Engineer: Which surface of the target, GTP cyclohydrolase I from Finegoldia, does this 86-residue minibinder cover?

The target sequence is MITYKLDVYILEDYIDLLIKKLGEEKIITIGNYDYCYTTSKVKGHFMPNDLANNFSGEKNIINEVDEIKLEFRTTENNIKKCIQIIEDVHPYEECVYDIFEIKNFK

The starting binder is SSALLGLSLAERQEIALKILGKVLLMFHLIGDRPGGKEEVEAVFREEVRPIATEREFRELVEAFRAFLDGRITFKQLARRQAEAMR

Predicted complex (target, then binder):
């Protein structure tokens, strides 16, 4: 079964809902352990240019935002539901997350 | 509204996003209970009033009601909030 690792960058105020929805669907369950995830506090940086229809931040300066980097693993059969939940909770039009296939060399 | 004298537009926008996160979680937890949507709206109104102009407040509350009624999605609500506060 293919395993994926997800890195999700989200505002701190949305993390509790995201975790709750992922947990309710058993997306972040590994064997007999529910709610398997890690978090890091990070500083996001971006500079909207003149053409941006920016959701937040000031154009033409580097903005800094406090975010949470959420990391977890899930399986191929969960990935579509997982993506939908992330999109539904994330306030930005363009959600920032990365999906990596995890190789198992046992 | 007098709280606006101490906050920049960017600061008010950031607080508004934090408010949305709080009420979205509350909506998930109690929104389906009798009176739950009304309680969520009341919290939204209370949280937004000190950081919004009269026009912004009216537009934000209307958008939030549309969301609670299922007429718009959360992403559409977040976009309407950002547009109202420009």
């Amino acid at each position: 079964m293919i395993t994926y690792k997800l890195d999700v960058y989200i505002l701190e105020d949305y993390i509790d809902l995201l975790i709750k929805k992922l947990g309710e669907e058993k997306i972040i369950t590994i064997g007999n352990y529910d709610y398997c995830y890690t978090t890091s506090k990070v500083k996001g940086h971006f500079m909207p240019n003149d053409l941006a229809n920016n959701f937040s931040g000031e154009k033409n300066i580097i903005n800094e935002v406090d975010e949470i980097k959420l990391e977890f693993r899930t399986t191929e059969n969960n990935i579509k539901k997982c993506i939908q939940i992330i999109e539904d909770v994330h306030p930005y039009e363009e959600c920032v997350y990365d999906i990596f296939e995890i190789k198992n060399f046992k | 509204s007098s709280a606006l004298l101490g906050l920049s537009l960017a600061e008010r926008q950031e607080i508004a996003l934090k408010i949305l996160g709080k009420v979205l979680l509350m909506f998930h937890l109690i929104g389906d209970r009798p009176g739950g949507k009304e309680e969520v709206e009341a919290v939204f109104r209370e949280e937004v009033r000190p950081i919004a102009t009269e026009r912004e407040f009216r537009e934000l509350v209307e958008a939030f009601r549309a969301f609670l009624d299922g007429r718009i999605t959360f992403k559409q609500l977040a976009r309407r909030q950002a547009e109202a506060m420009r």

Analyst: It covers a helical stretch of the target from D13 to E24, a loop around F55, and the segment from E87 to E93, using its own first and fourth helices. All structures and binding effects here are computed, with nothing measured in an assay.

Engineer: The starting binder is our working design, replaced only when a round improves on it. How does Q13R alter the interaction? Binder Q13, in helix 1, has no stable target contact.

Analyst: The predicted interaction is essentially unaltered. The arginine only grazes target F55, apparently too little to matter.

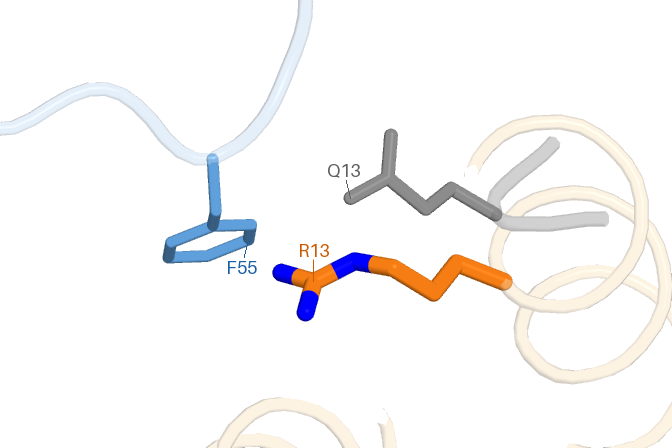
Q13R near target F55, with the old side chain gray, the new one orange and target residues blue. Each close-up shows one of several predicted models, with close polar atoms joined by dashes; the discussion ignores those that don't recur across predictions.

Engineer: Binder L24, in helix 1, rests against target Y14 and L17. How does L24Q change affinity?

Analyst: It raises predicted affinity and joins the working design. Glutamine still touches target L17 and adds a hydrogen bond to the target's D88 backbone, which suggests this spot rewards a polar tip.

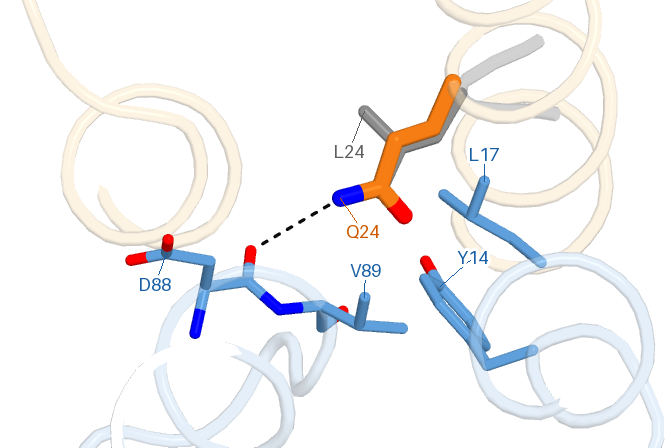
L24Q with target Y14, L17, D88 and V89.

Engineer: In helix 4, binder A78 touches target P91. Could A78M cost some grip?

Analyst: No, the modelled grip stays about the same, so alanine remains. Methionine reaches target F55 as well as P91, but binder K75 loses its packing and salt bridge with target E87, perhaps cancelling the gain.

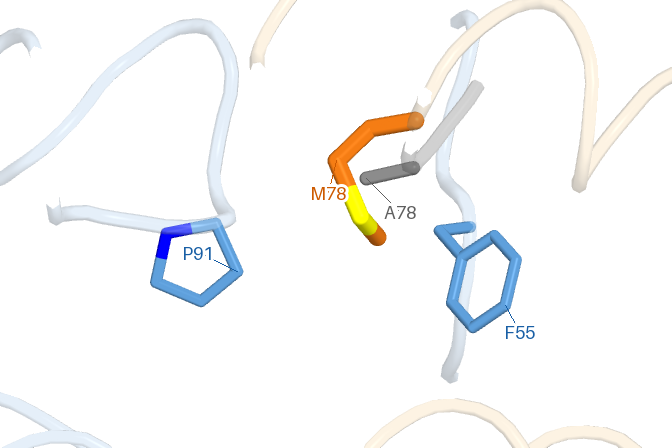
A78M with target F55 and P91.

Engineer: Binder H28, in helix 1, lies against target L17, K20 and K21 and hydrogen-bonds to E24. Is H28Y an improvement or a regression?

Analyst: A predicted improvement, and it is kept. Tyrosine preserves those contacts and also packs against target E24. Its larger ring probably covers this helix face more fully.

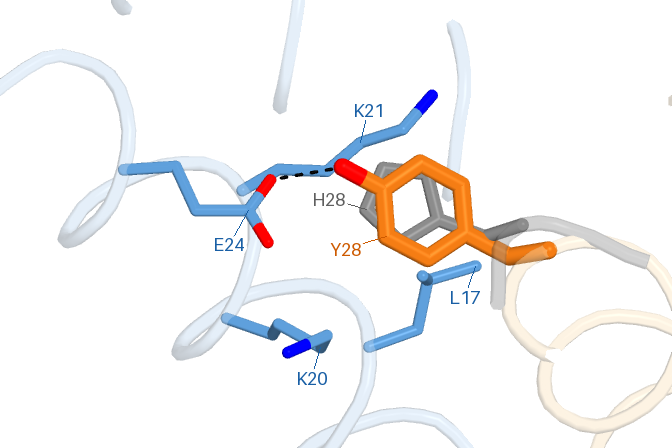
H28Y with target L17, K20, K21 and E24.

Engineer: Binder F74, in helix 4, sits against target Y14, V89 and P91. What does F74Y do to the interaction?

Analyst: It greatly diminishes the predicted interaction. Tyrosine hydrogen-bonds to target Y14 but leaves V89, and binder Q24 loses its bond to the target's D88 backbone. Accommodating the hydroxyl may disturb a closely fitted patch.

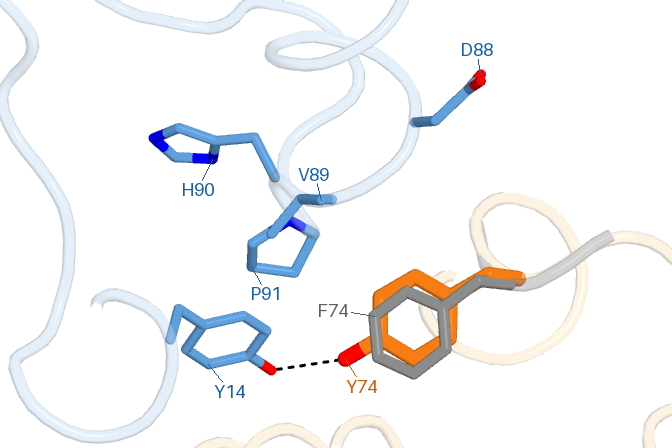
F74Y with target Y14, D88, V89, H90 and P91.

Engineer: Binder Y28 covers target L17, K20, K21 and E24. Binder K75, in helix 4, bonds to the backbone of target E87, H90 and Y92 and forms a salt bridge with E87. How do Y28H and K75R together change affinity?

Analyst: They lower predicted affinity sharply. Histidine gives up packing on target E24, while arginine loses the salt bridge and trades the target's H90 backbone for that of E93. Undoing the earlier gain likely hurts, and arginine may fit poorly, but their shares cannot be separated.

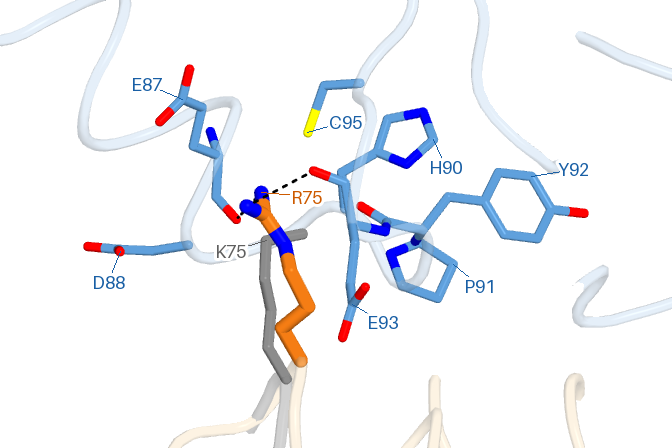
K75R with target E87, D88, H90, P91, Y92, E93 and C95.

Engineer: Binder K75 therefore still has its backbone bonds and salt bridge. Could K75L alone cost grip?

Analyst: Yes, the modelled grip loosens greatly. Leucine touches target Y92 and E93 but makes none of those polar links, and binder Q24 loses its bond to target D88. The site seems to need lysine's charged tip among its backbone oxygens.

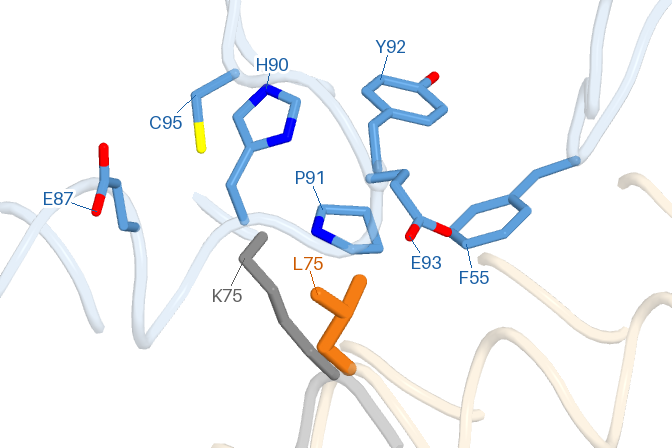
K75L with target F55, E87, H90, P91, Y92, E93 and C95.

Engineer: Neither binder Q13 nor its terminal R86 holds a steady contact in the working design. Is Q13R with R86Q an improvement or a regression?

Analyst: An improvement in predicted binding, and both carry forward. R13 hydrogen-bonds to the target's N54 backbone, while Q86 makes no lasting contact. That bond may help, but Q13R alone was neutral in the starting binder, so neither substitution can take sole credit.

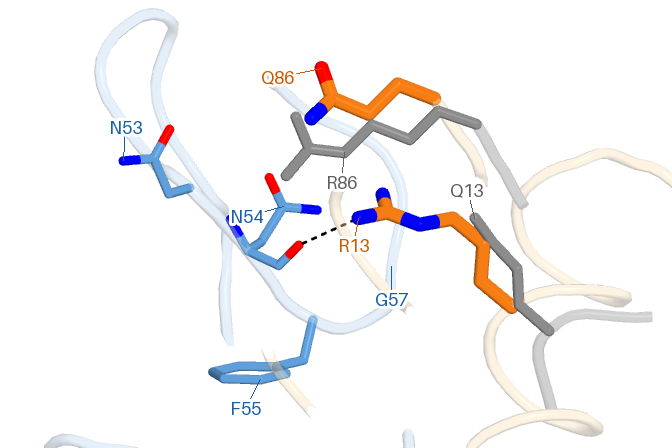
Q13R and R86Q with target N53, N54, F55 and G57.

Engineer: Binder L29, in helix 1, leans on target K20. How does L29E alter the interaction?

Analyst: The computed interaction is about the same, so leucine stays. Glutamate only brushes target K20, forming no salt bridge, and binder R79 gains a hydrogen bond to target N53. Packing at position 29 may contribute little.

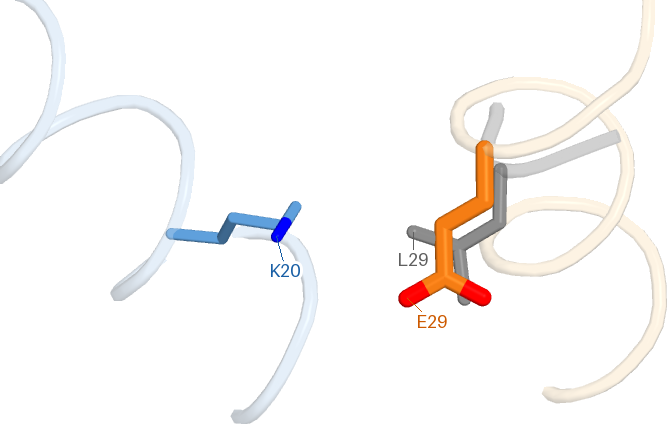
L29E with target K20.

Engineer: Binder R13 bonds to the target's N54 backbone. What does R13I do to affinity?

Analyst: It lowers predicted affinity. Isoleucine just skims target F55, and binder R79 stops packing against target N53. A short nonpolar side chain cannot replace the hydrogen bond, which probably leaves this loop less well held.

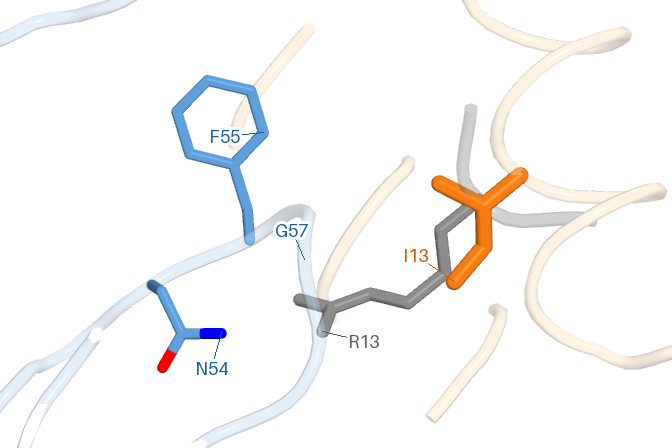
R13I with target N54, F55 and G57.

Engineer: Binder L25, in helix 1, touches target L17. Binder R79, in helix 4, lies against target N53 and F55, bonds to the N53 backbone and forms a salt bridge with E93. Could L25D with R79Y cost grip?

Analyst: Yes, the predicted grip is far looser. Aspartate hardly reaches target D13 and L17, and tyrosine keeps only F55. Binder R13 gains a bond to the target's F55 backbone, but binder Q24 loses its bonds to target D88 and V89, and binder Y28 its packing on E24. Both lost nonpolar contact and lost charge pairing could contribute.

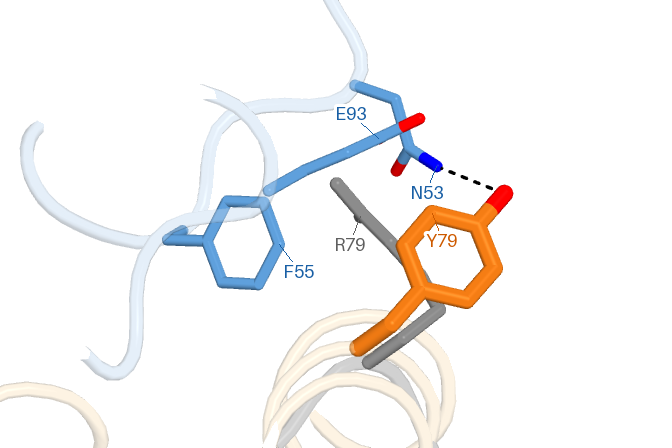
R79Y with target N53, F55 and E93.

Engineer: With binder R79 still engaging target N53, F55 and E93, is R79I alone an improvement or a regression?

Analyst: A predicted regression. Isoleucine retains only target F55, although binder R13 again gains a bond to that residue's backbone. Arginine's reach and charge likely let it link target N53 and E93.

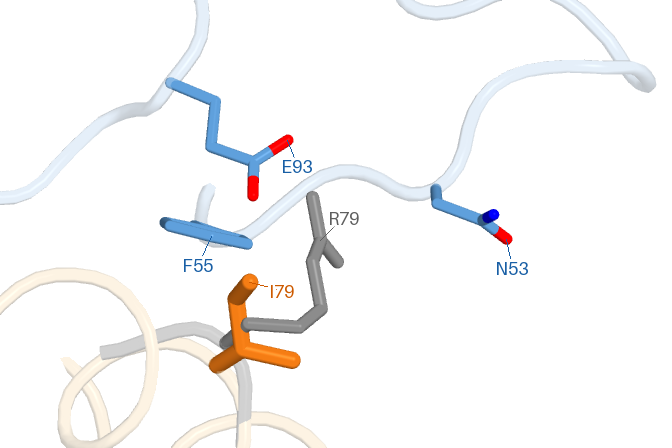
R79I with target N53, F55 and E93.

Engineer: The binder's own L17, in helix 1, nestles against target L11, P91 and Y92, and its backbone bonds to target Y14. How does L17F alter the interaction?

Analyst: The modelled interaction is greatly diminished. Phenylalanine keeps those contacts and adds target F55, and binder R79 gains a bond to target N53. The contacts don't explain the loss, though the ring may be too bulky.

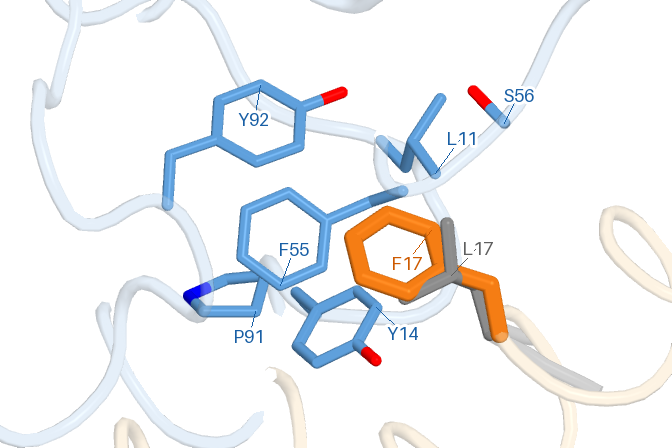
Binder L17F with target L11, Y14, F55, S56, P91 and Y92.

Engineer: Binder G21, in helix 1, hydrogen-bonds through its backbone to target Y14. How does G21A change affinity?

Analyst: Affinity is expected to fall. Alanine keeps the bond and touches target D13 and Y14. Binder R13 gains a bond to the target's F55 backbone, but binder L17 loses target P91. Even a methyl group may nudge the helix out of position.

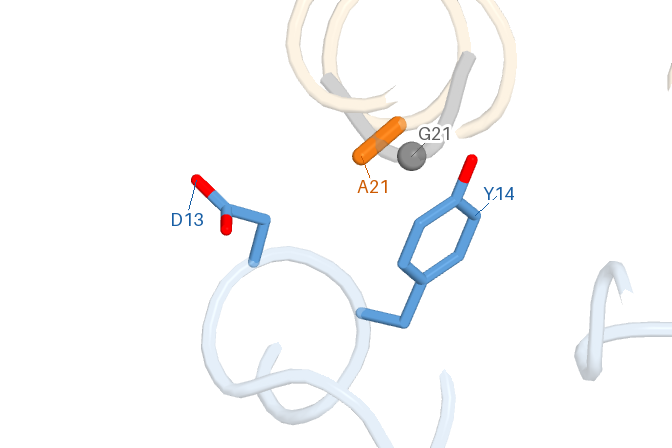
G21A with target D13 and Y14.

Engineer: Could G21M, at that same glycine bonded to target Y14, cost grip?

Analyst: Yes, the predicted grip loosens greatly. No reliable bound arrangement emerges, so new contacts cannot be described. Taken with alanine, this suggests there is little room for a side chain.

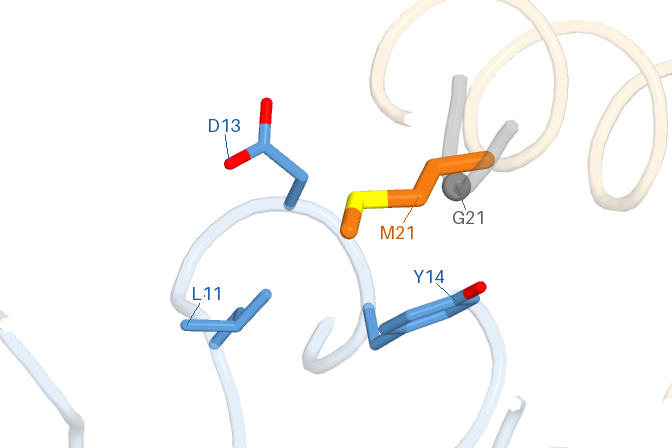
G21M with target L11, D13 and Y14.

Engineer: In helix 1, binder K18 touches target D13, while binder Q24 touches target L17 and V89 and bonds to the D88 and V89 backbone. Is K18H with Q24M an improvement or a regression?

Analyst: A large predicted regression. Histidine touches target L11 and D13 and bonds to D13, binder K22 reaches D13 too, and binder R79 gains a bond to target N53. However, methionine only grazes target L17, and binder L17 loses target P91. Losing glutamine's hydrogen bonds is a plausible cause, but this round does not isolate it.

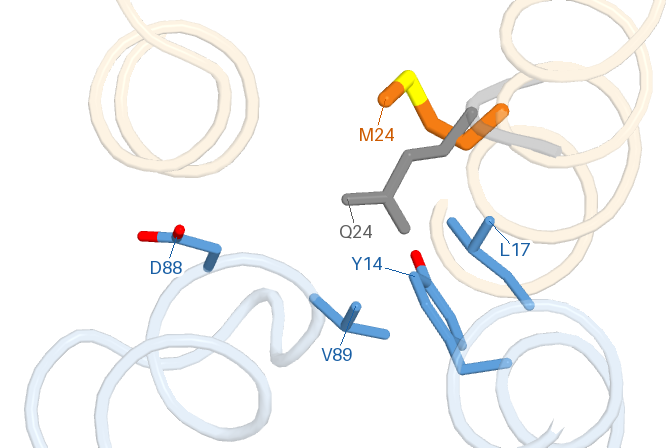
Q24M with target Y14, L17, D88 and V89.

Engineer: Binder L20, in helix 1, makes only glancing contact with target Y14. How does L20K alter the interaction?

Analyst: The predicted interaction is much diminished. Lysine packs against target Y14, and binder R13, E14 and K18 gain contacts with target F55, S56 and D13, respectively. Yet binder L17 loses target P91, and binder Q24 loses its bonds to target D88 and V89. A charge beside this nonpolar patch may unsettle the neighbouring fit.

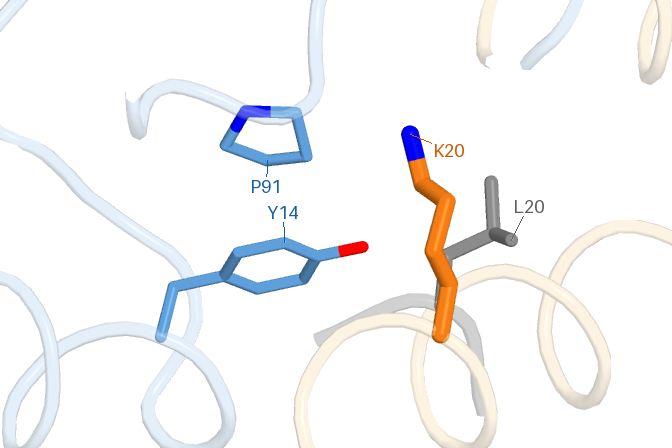
L20K with target Y14 and P91.

Engineer: Which design comes out best overall?

Analyst: The one carrying Q13R, L24Q, H28Y and R86Q. It is predicted to bind far better than the start, with a confidently modelled interface.

Its sequence is SSALLGLSLAERREIALKILGKVQLMFYLIGDRPGGKEEVEAVFREEVRPIATEREFRELVEAFRAFLDGRITFKQLARRQAEAMQ

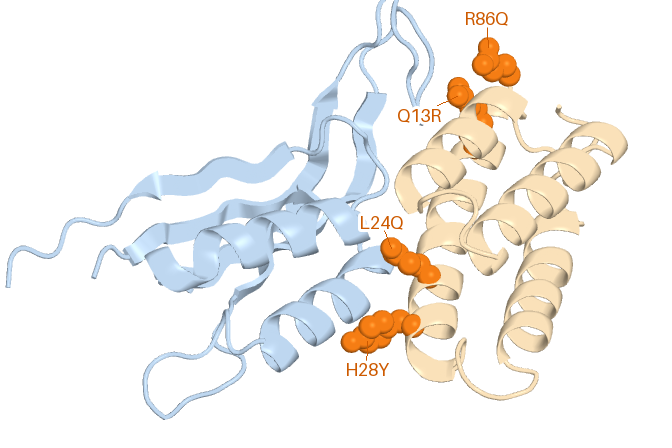
The final complex, with the target pale blue, the binder pale orange and side chains that differ from the start as orange spheres.

Engineer: What does this target want from a binder?

Analyst: The predictions favor a snug centre around target Y14 and P91, with leucine at binder positions 17 and 20, glycine at 21 and phenylalanine at 74. Around it, they favor polar side chains that reach the target's backbone: binder Q24 to D88 and V89, K75 to E87, H90 and Y92, R13 to N54, and R79 to N53. Binder K75 and R79 also pair with target E87 and E93, while tyrosine at binder 28 covers the target helix from L17 to E24.

They disfavor extra bulk at binder 17 or 21, a hydroxyl at 74, lysine at 20, and nonpolar replacements at 13, 75 or 79. Positions 29 and 78 tolerate the substitutions tried without gaining from them. Added contacts alone are a poor guide, since several substitutions make new ones while disturbing their neighbours, and predicted binding falls.